A methionine in a loop near the end of the target chain is the landmark of this site, which also takes in neighbouring helices. The target is an iron dependent repressor metal binding and dimerisation domain-containing protein from Candidatus Marsarchaeota.

Target sequence: MFGLSDKEARYIKTIEKLGGSNVRLRDLAKEMGVSTPSALEEVRHLMAKGLVFNNHGQIELTSKGKNALETLRRAHIALETIFAKQGLTGEEACGEIHTFDYAVPEHLVQKLYEAAGRPMLCPKGKAEC

Starting antibody Fv: VH: QVQLQESGPGLVKPSETLSLTCTVSGFSISKASWHWVRQAPGKGLEWLGVIYSYGRTDYNTPFTSRLTISVDTSKNQFSLKLSSVTAADTAVYYCARILDYESIHWGQGTLVTVSS VL: EIVLTQSPDFQSVTPKEKVTITCRASQSVRSYLHWYQQKPDQSPKLLIKHATTLQSGIPSRFSGSGSGTDFTLTINSLEAEDAATYYCQQLLYLPLTFGQGTKLEIK

Predicted structure:
């Protein structure tokens, strides 16, 4: 979706975790476990895709970035729900689905969500897995 | 301590738009999902819809063409607009936080009467 | 849509007796079911979350059991203040749905 790489998806999730606006580049780098120059390179990729703004090291999700996060959440919960119905449960299900949920095309996410029964919670009873 | 309070007109004319606001205190509205539920007099509870922390909405099927839920983060409020109302829309309207199973909160409810 | 059917619709009960209310879901909701108490002119009050977990501040005479499609709310020794309408609610699938309610009265 949105042509995201695994790393880019992790970055926008982390930016939201840190508040979604006024996120300092240093704090993002620390949370990602990388150097500040490495974090800046990924932030530039996200900026090129219109997913974030960077104002002098103050990082903010755009409306498109927030939409991408919602689509990622739906993809993950839908997939985890479908596989849980087939007996794949627990931390292993969450971890396995995390490796590819970012790659689901956006228009397929909506179909998956409906097929999963429009689940509100992941199988573990949390809003995020 | 999280508190939710509904506000808005208690009387709405048929065919007009019902508009309500829920004011949230003690919690940042951008950190949770927020719901509207209603209860017609003497009847059970009916879920209307949700607005998620990322700004998307899901509505109960009968309301998809008439219902809009929105958020104003600067006022820490979310709102409901229900267009083209009839007498069947007369109910007590509740705002609620009900998906976050560790912290469930309901507003006090506000009666909205649809009458000429 | 998941339909929740409660039984009974109405019950008149003597104080100190045990009361059992059931909720049956048309599909499995696993453990994602809440129980609420509602008194006249009040908002719903959470009693039990996730089928079995007693909410903080709720008397221990209330308990919940069940999973999947069949759920039970139990009041072990009914008090006069327990006269109310009780609702189950599932929160696993959209639309979120409630049972039709069970009204308890005191004899």
């Amino acid at each position: 979706m949105f042509g995201l790489s695994d790393k880019e998806a992790r970055y926008i999730k982390t930016i939201e975790k840190l508040g979604g606006s006024n996120v300092r580049l240093r704090d993002l780098a620390k949370e990602m476990g990388v150097s500040t120059p490495s974090a800046l390179e990924e932030v530039r990729h996200l900026m090129a895709k219109g997913l974030v703004f960077n104002n002098h090291g103050q990082i903010e999700l755009t409306s498109k970035g927030k939409n991408a996060l919602e689509t990622l959440r739906r993809a993950h919960i839908a997939l985890e729900t479908i596989f849980a119905k087939q007996g794949l449960t627990g931390e292993e299900a969450c971890g396995e689905i995390h490796t590819f949920d970012y790659a689901v095309p956006e228009h397929l996410v909506q179909k998956l969500y409906e097929a999963a029964g429009r689940p509100m919670l992941c199988p573990k009873g949390k809003a995020e897995c | 301590q999280v508190q939710l309070q509904e506000s808005g007109p208690g009387l709405v004319k048929p065919s007009e738009t019902l508009s309500l606001t829920c004011t949230v205190s003690g919690f940042s509205i951008s950190k949770a999902s927020w719901h509207w539920v209603r209860q017609a007099p003497g009847k059970g509870l009916e879920w209307l819809g949700v607005i998620y922390s990322y700004g998307r909405t899901d509505y109960n099927t009968p309301f998809t063409s008439r219902l809009t839920i929105s958020v104003d983060t600067s006022k820490n409020q979310f709102s409901l607009k229900l267009s083209s109302v009839t007498a069947a829309d007369t109910a007590v309207y509740y705002c609620a936080r009900i998906l976050d199973y560790e912290s469930i909160h309901w507003g006090q409810g506000t009666l909205v009467t649809v009458s000429s | 849509e998941i339909v929740l059917t409660q039984s009974p619709d109405f019950q008149s009960v003597t104080p100190k007796e045990k009361v059992t209310i059931t909720c049956r879901a048309s599909q499995s909701v696993r453990s994602y079911l809440h129980w609420y108490q509602q008194k006249p002119d009040q908002s719903p009050k959470l009693l039990i979350k996730h089928a079995t977990t007693l909410q903080s501040g709720i008397p221990s005479r209330f308990s919940g059991s069940g999973s999947g499609t069949d759920f039970t709310l139990t009041i072990n020794s009914l008090e006069a203040e327990d006269a109310a309408t009780y609702y189950c609610q599932q929160l696993l699938y959209l639309p979120l749905t409630f049972g039709q309610g069970t009204k308890l009265e005191i004899k």

All structures here are models, and their binding effects are predicted rather than measured. Numbering is sequential along each chain, and residues without a VH or VL label belong to the target.

Initially, VL residues 91 to 94 lie along the Met120 loop, making backbone hydrogen bonds with Arg118 and Met120, while CDR-H2 meets the helix bearing Glu70 and Arg74. Each mutant is compared with the current lead, beginning with this design.

Q: What follows from changing VH Tyr54 to Pro, VL Arg30 to Met and VL Tyr93 to Pro?

A: Predicted affinity falls. These residues previously touch Glu70, Pro123, and Gly117 and Pro119, respectively, but the mutant has no reliable pose. Proline restricts the backbone and may distort the binding loops.

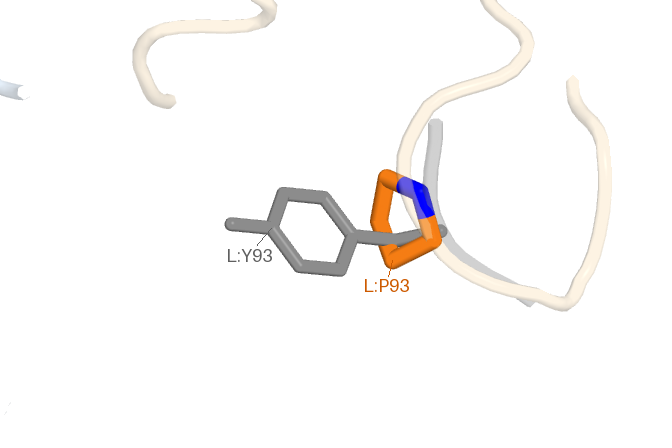
VL Tyr93 to Pro, old binder overlaid on the new pose, with the old side chain gray, the new one orange, and no target residue (otherwise blue) near enough to draw. Dashes in these pictures mark polar contacts in a single prediction; a bond that most other predictions lack is treated as absent in the text.

Q: How do VH Tyr54 to Thr and VL Tyr32 to Val fare?

A: Computed binding goes up, and this becomes the current lead. VH Thr54 packs against Lys66 and Glu70 and hydrogen bonds to the latter. This may outweigh the losses: VL Val32 keeps only Leu121, VH Arg56 leaves Asn67 and Glu106, and VH Leu99 loosens from Met120.

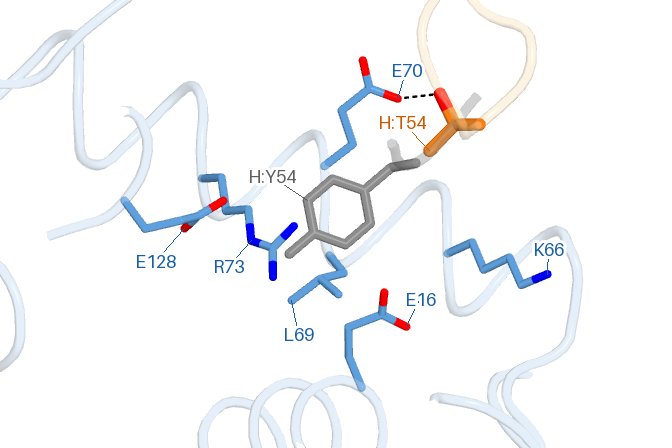
VH Tyr54 to Thr, with Lys66, Leu69, Glu70 and Arg73.

Q: What about VH Thr54 to Glu with VH Arg56 to Tyr?

A: The pair is predicted to be deleterious. VH Glu54 replaces a hydrogen bond to Glu70 with a nearby like charge, and VH Tyr56 loses the salt bridge that arginine makes with Glu70 in the current lead. Both plausibly suit this acidic spot less well.

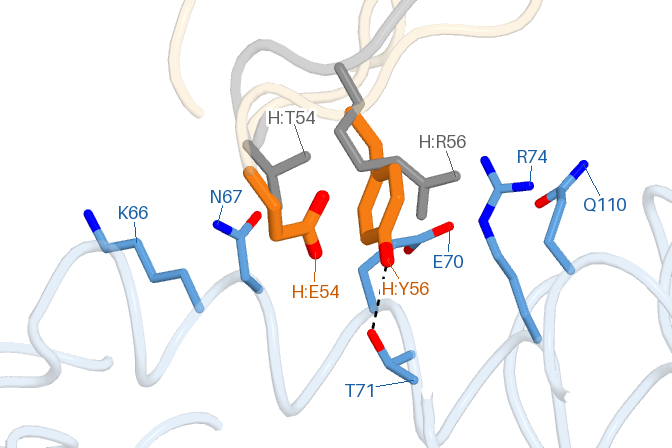
VH Arg56 to Tyr and VH Thr54 to Glu, with Lys66, Glu70 and Arg74.

Q: What is the effect of VH Tyr52 to Glu, VL Val32 to Asp and VL Tyr93 to Asp?

A: Predicted affinity falls sharply, and the model cannot place the binder confidently. The old side chains cover Met120, Leu121, Gly117 and Pro119, a largely nonpolar stretch where burying carboxylates is probably costly.

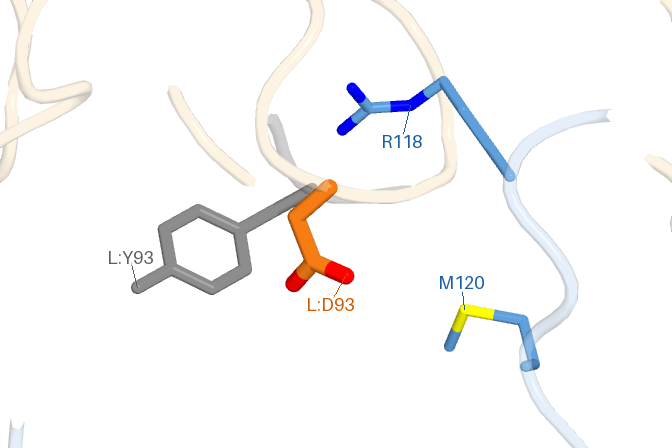
VL Tyr93 to Asp, old binder overlaid on the new pose, with Arg118 and Met120.

Q: How does a mutant with VH Thr54 to Asn, VH Arg56 to Glu and VL Leu94 to Asp compare?

A: Computed binding goes far down, leaving no dependable pose. An acid replaces the salt bridge partner of Glu70, and another replaces the leucine resting against Arg118 and Met120. Repulsion and lost hydrophobic contact are both possible causes.

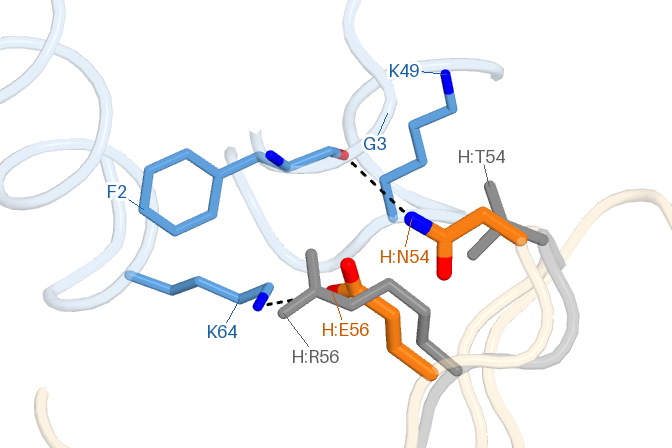
VH Arg56 to Glu and VH Thr54 to Asn, old binder overlaid on the new pose, with Phe2, Gly3, Lys49 and Lys64.

Q: What comes of VH Arg56 to Tyr, VH Leu99 to Gly, VL Tyr93 to Ser and VL Leu94 to Val?

A: This set is predicted to be strongly deleterious, and its placement is uncertain. Shrinking both VL side chains may remove support from Gly117 through Met120, although the VH changes could also contribute.

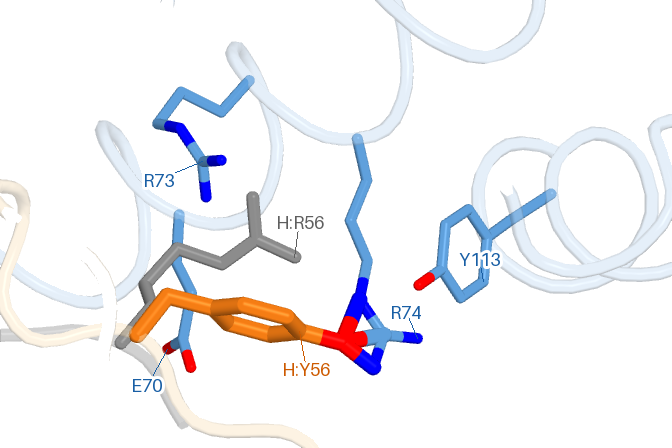
VH Arg56 to Tyr, old binder overlaid on the new pose, with Glu70, Arg73, Arg74 and Tyr113.

Q: What happens with VH Ser30 to Arg, VH Lys31 to Asp and VH Arg56 to Ala?

A: Predicted affinity rises, and all three are carried forward. Where serine has no steady partner, VH Arg30 forms a salt bridge with Glu16 and a hydrogen bond to the Gly19 backbone. VH Ala56 gives up the Glu70 salt bridge but removes a positive charge beside Arg74, while VH Asp31 only grazes Lys124.

The pose also shifts: VH Ser53 bonds to Arg73, VL Leu96 reaches Met120, and VL Val32 leaves Leu121. No single change can take the credit.

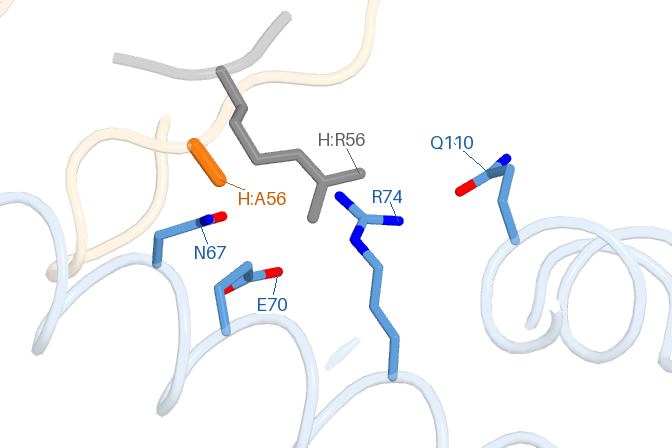
VH Arg56 to Ala, with Asn67, Glu70, Arg74 and Gln110.

Q: And VH Ser53 to Arg, VH Tyr59 to Phe and VL Tyr93 to Pro?

A: Computed binding goes down steeply, with no trustworthy pose. Arginine replaces a hydrogen bond partner of Arg73, possibly bringing like charges together, and proline removes the ring that lies against Gly117 and Pro119.

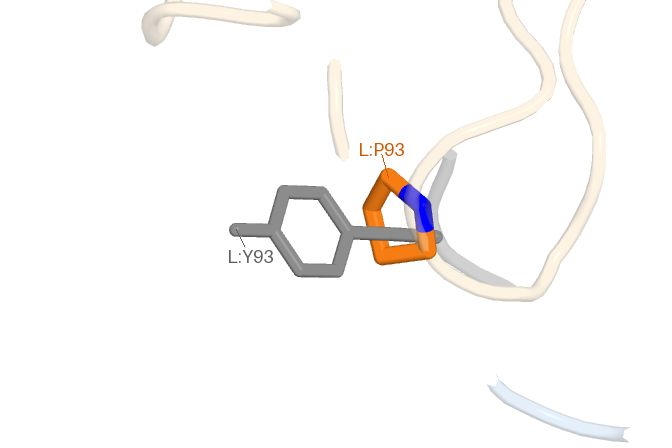
VL Tyr93 to Pro, old binder overlaid on the new pose, with no target residue within drawing range.

Q: What results from VH Ser33 to Thr, VH Tyr52 to Phe, VL Val32 to Phe and VL Leu92 to Lys?

A: The combination is predicted to be beneficial and becomes the current lead. VL Phe32 spans Leu121, Pro123 and Gly125, where valine has no steady contact. VH Thr33 and VH Phe52 move onto Met120, and VL Lys92 adds a hydrogen bond to the Leu121 backbone. Fuller coverage of the nonpolar loop probably helps. Meanwhile, VH Ser53 switches from Arg73 to Glu128.

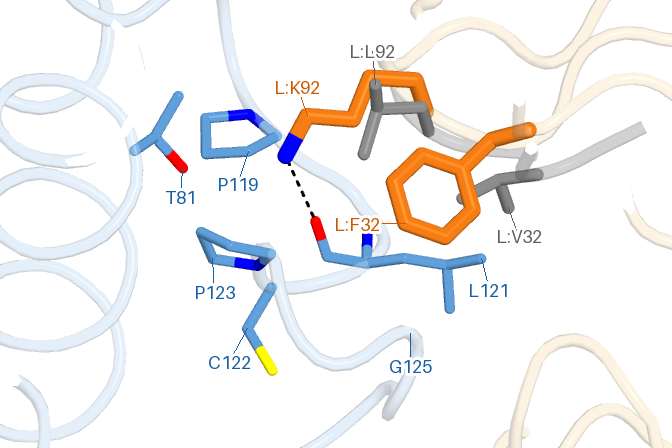
VL Leu92 to Lys and VL Val32 to Phe, with Pro119, Leu121, Pro123 and Gly125.

Q: How do VH Arg30 to Ser, VH Phe52 to Tyr and VH Ala56 to Val perform?

A: Predicted affinity falls. VH Ser30 loses the links to Glu16 and Gly19, and VH Tyr52 trades Met120 for Glu70. These losses seem likelier causes than VH Val56, which still touches Glu70.

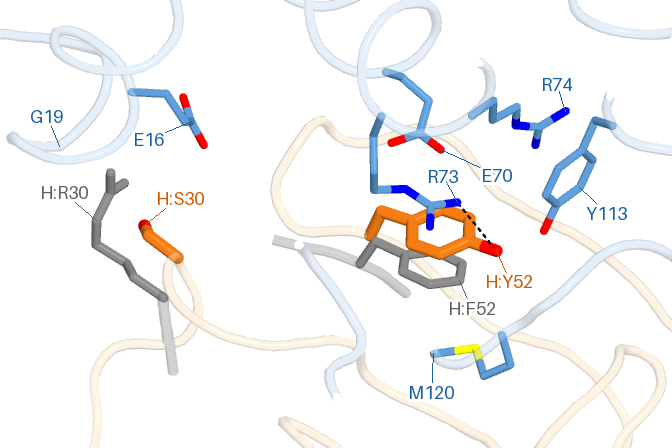
VH Phe52 to Tyr and VH Arg30 to Ser, with Glu16, Gly19, Glu70, Arg73 and Met120.

Q: What does VH Ser53 to Thr do alongside VH Tyr101 to Ile?

A: Computed binding goes down. VH Thr53 keeps one hydrogen bond to Glu128 but loses the one from its backbone. VH Ile101 loses the tyrosine's packing and backbone bond with Gly125. New contacts from VH Leu99 to Met120 and Leu121 apparently do not compensate.

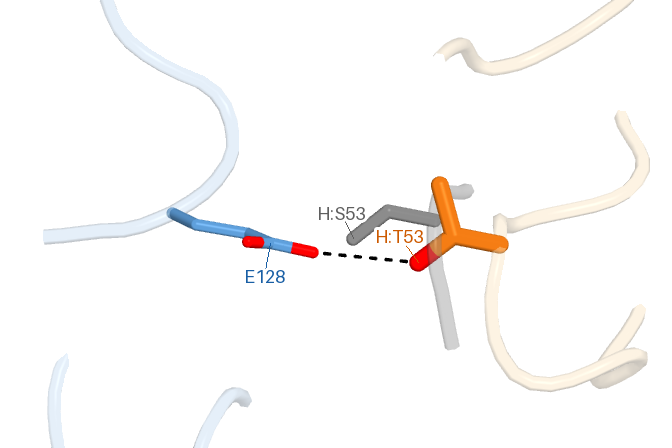
VH Ser53 to Thr, with Glu128.

Q: What if VH Tyr101 to Ile comes with VH Ala32 to Gly and VL Gln55 to Glu?

A: Predicted affinity rises, making this the current lead. Here VH Ile101 keeps both Gly125 interactions and adds packing against Leu121, which VL Leu91 relinquishes. The other two positions have no steady contact before or after, so contacts do not explain their role. The fit of isoleucine seems to depend on the accompanying changes.

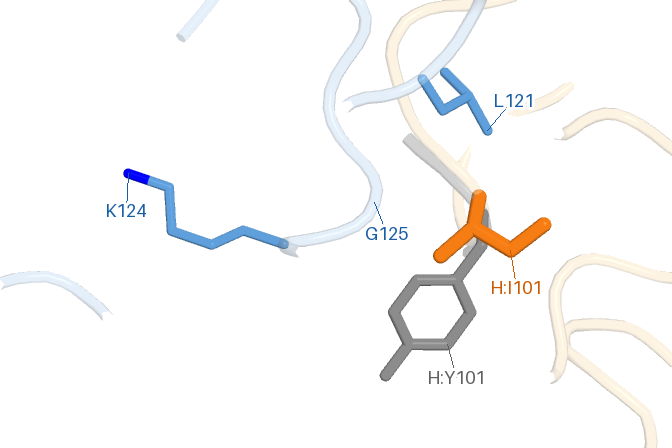
VH Tyr101 to Ile, with Leu121, Lys124 and Gly125.

Q: Where do VH Ile101 to Val, VH Glu102 to Leu and VL Arg30 to Ser take the design?

A: They are predicted to be neutral and are not kept. VH Val101 preserves the Leu121 and Gly125 contacts, and the other two positions have little contact to lose. VL Lys92 drops one hydrogen bond to Leu121 without an evident net cost.

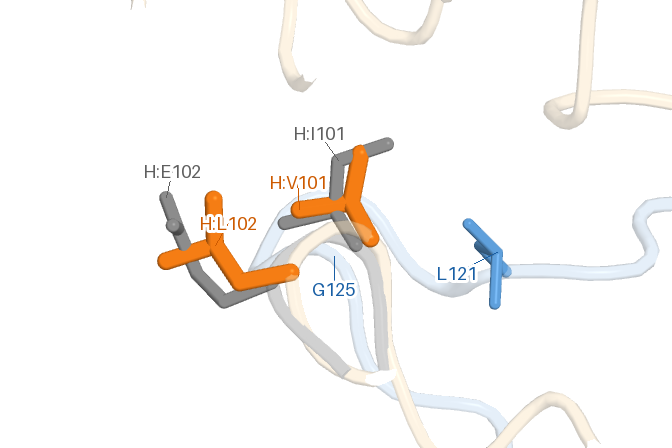
VH Ile101 to Val and VH Glu102 to Leu, with Leu121 and Gly125.

Q: What is the outcome of VH Asp100 to Glu with VL Phe32 to Pro?

A: Predicted affinity falls a long way. VL Pro32 retains Leu121 but loses Pro123 and Gly125, and VH Glu100 merely brushes Lys126, against which aspartate packs. VH Ile101 also loses its Gly125 packing, suggesting a wider loosening around the loop.

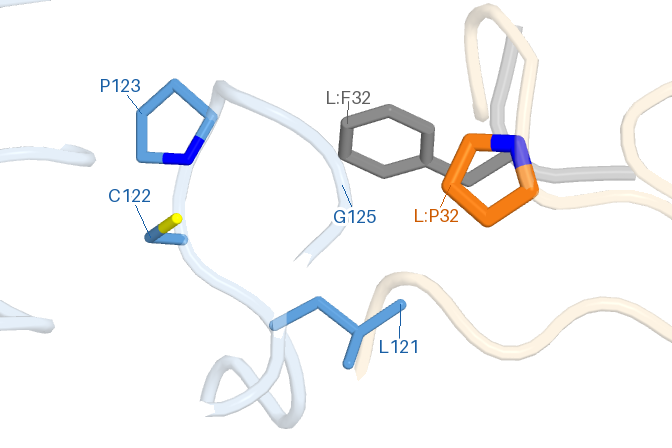
VL Phe32 to Pro, with Leu121, Cys122, Pro123 and Gly125.

The best design overall is the mutant that adds VH Gly32, VH Ile101 and VL Glu55. It inherits VH Arg30, VH Asp31, VH Thr33, VH Phe52, VH Thr54, VH Ala56, VL Phe32 and VL Lys92. Its computed binding is far above that of the start, and its interface is modelled with confidence.

Its sequence: VH: QVQLQESGPGLVKPSETLSLTCTVSGFSIRDGTWHWVRQAPGKGLEWLGVIFSTGATDYNTPFTSRLTISVDTSKNQFSLKLSSVTAADTAVYYCARILDIESIHWGQGTLVTVSS VL: EIVLTQSPDFQSVTPKEKVTITCRASQSVRSFLHWYQQKPDQSPKLLIKHATTLESGIPSRFSGSGSGTDFTLTINSLEAEDAATYYCQQLKYLPLTFGQGTKLEIK

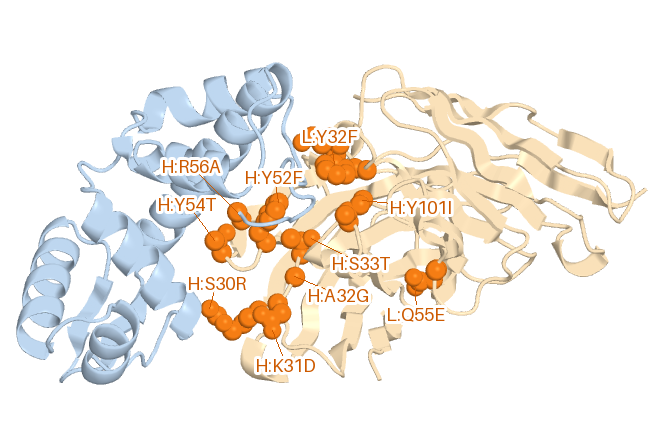
The whole final complex, target pale blue and binder pale orange, with side chains that differ from the start as orange spheres.

The predictions favor nonpolar cover for the Met120 loop: phenylalanine at VH 52 and VL 32, isoleucine or valine at VH 101, tyrosine at VL 93 and leucine at VL 94. Backbone hydrogen bonds from VL 92, VL 94, VH 99 and VH 101 secure that loop. Around it, they favor arginine at VH 30 for Glu16, serine at VH 53 for Glu128, threonine at VH 54 for Glu70, and a small neutral residue at VH 56.

Because the changes come in groups, these preferences remain inferences. On that basis, the predictions argue against acids facing Glu70 or the nonpolar stretch, prolines at contact positions, and smaller side chains at VL 93 and VL 94.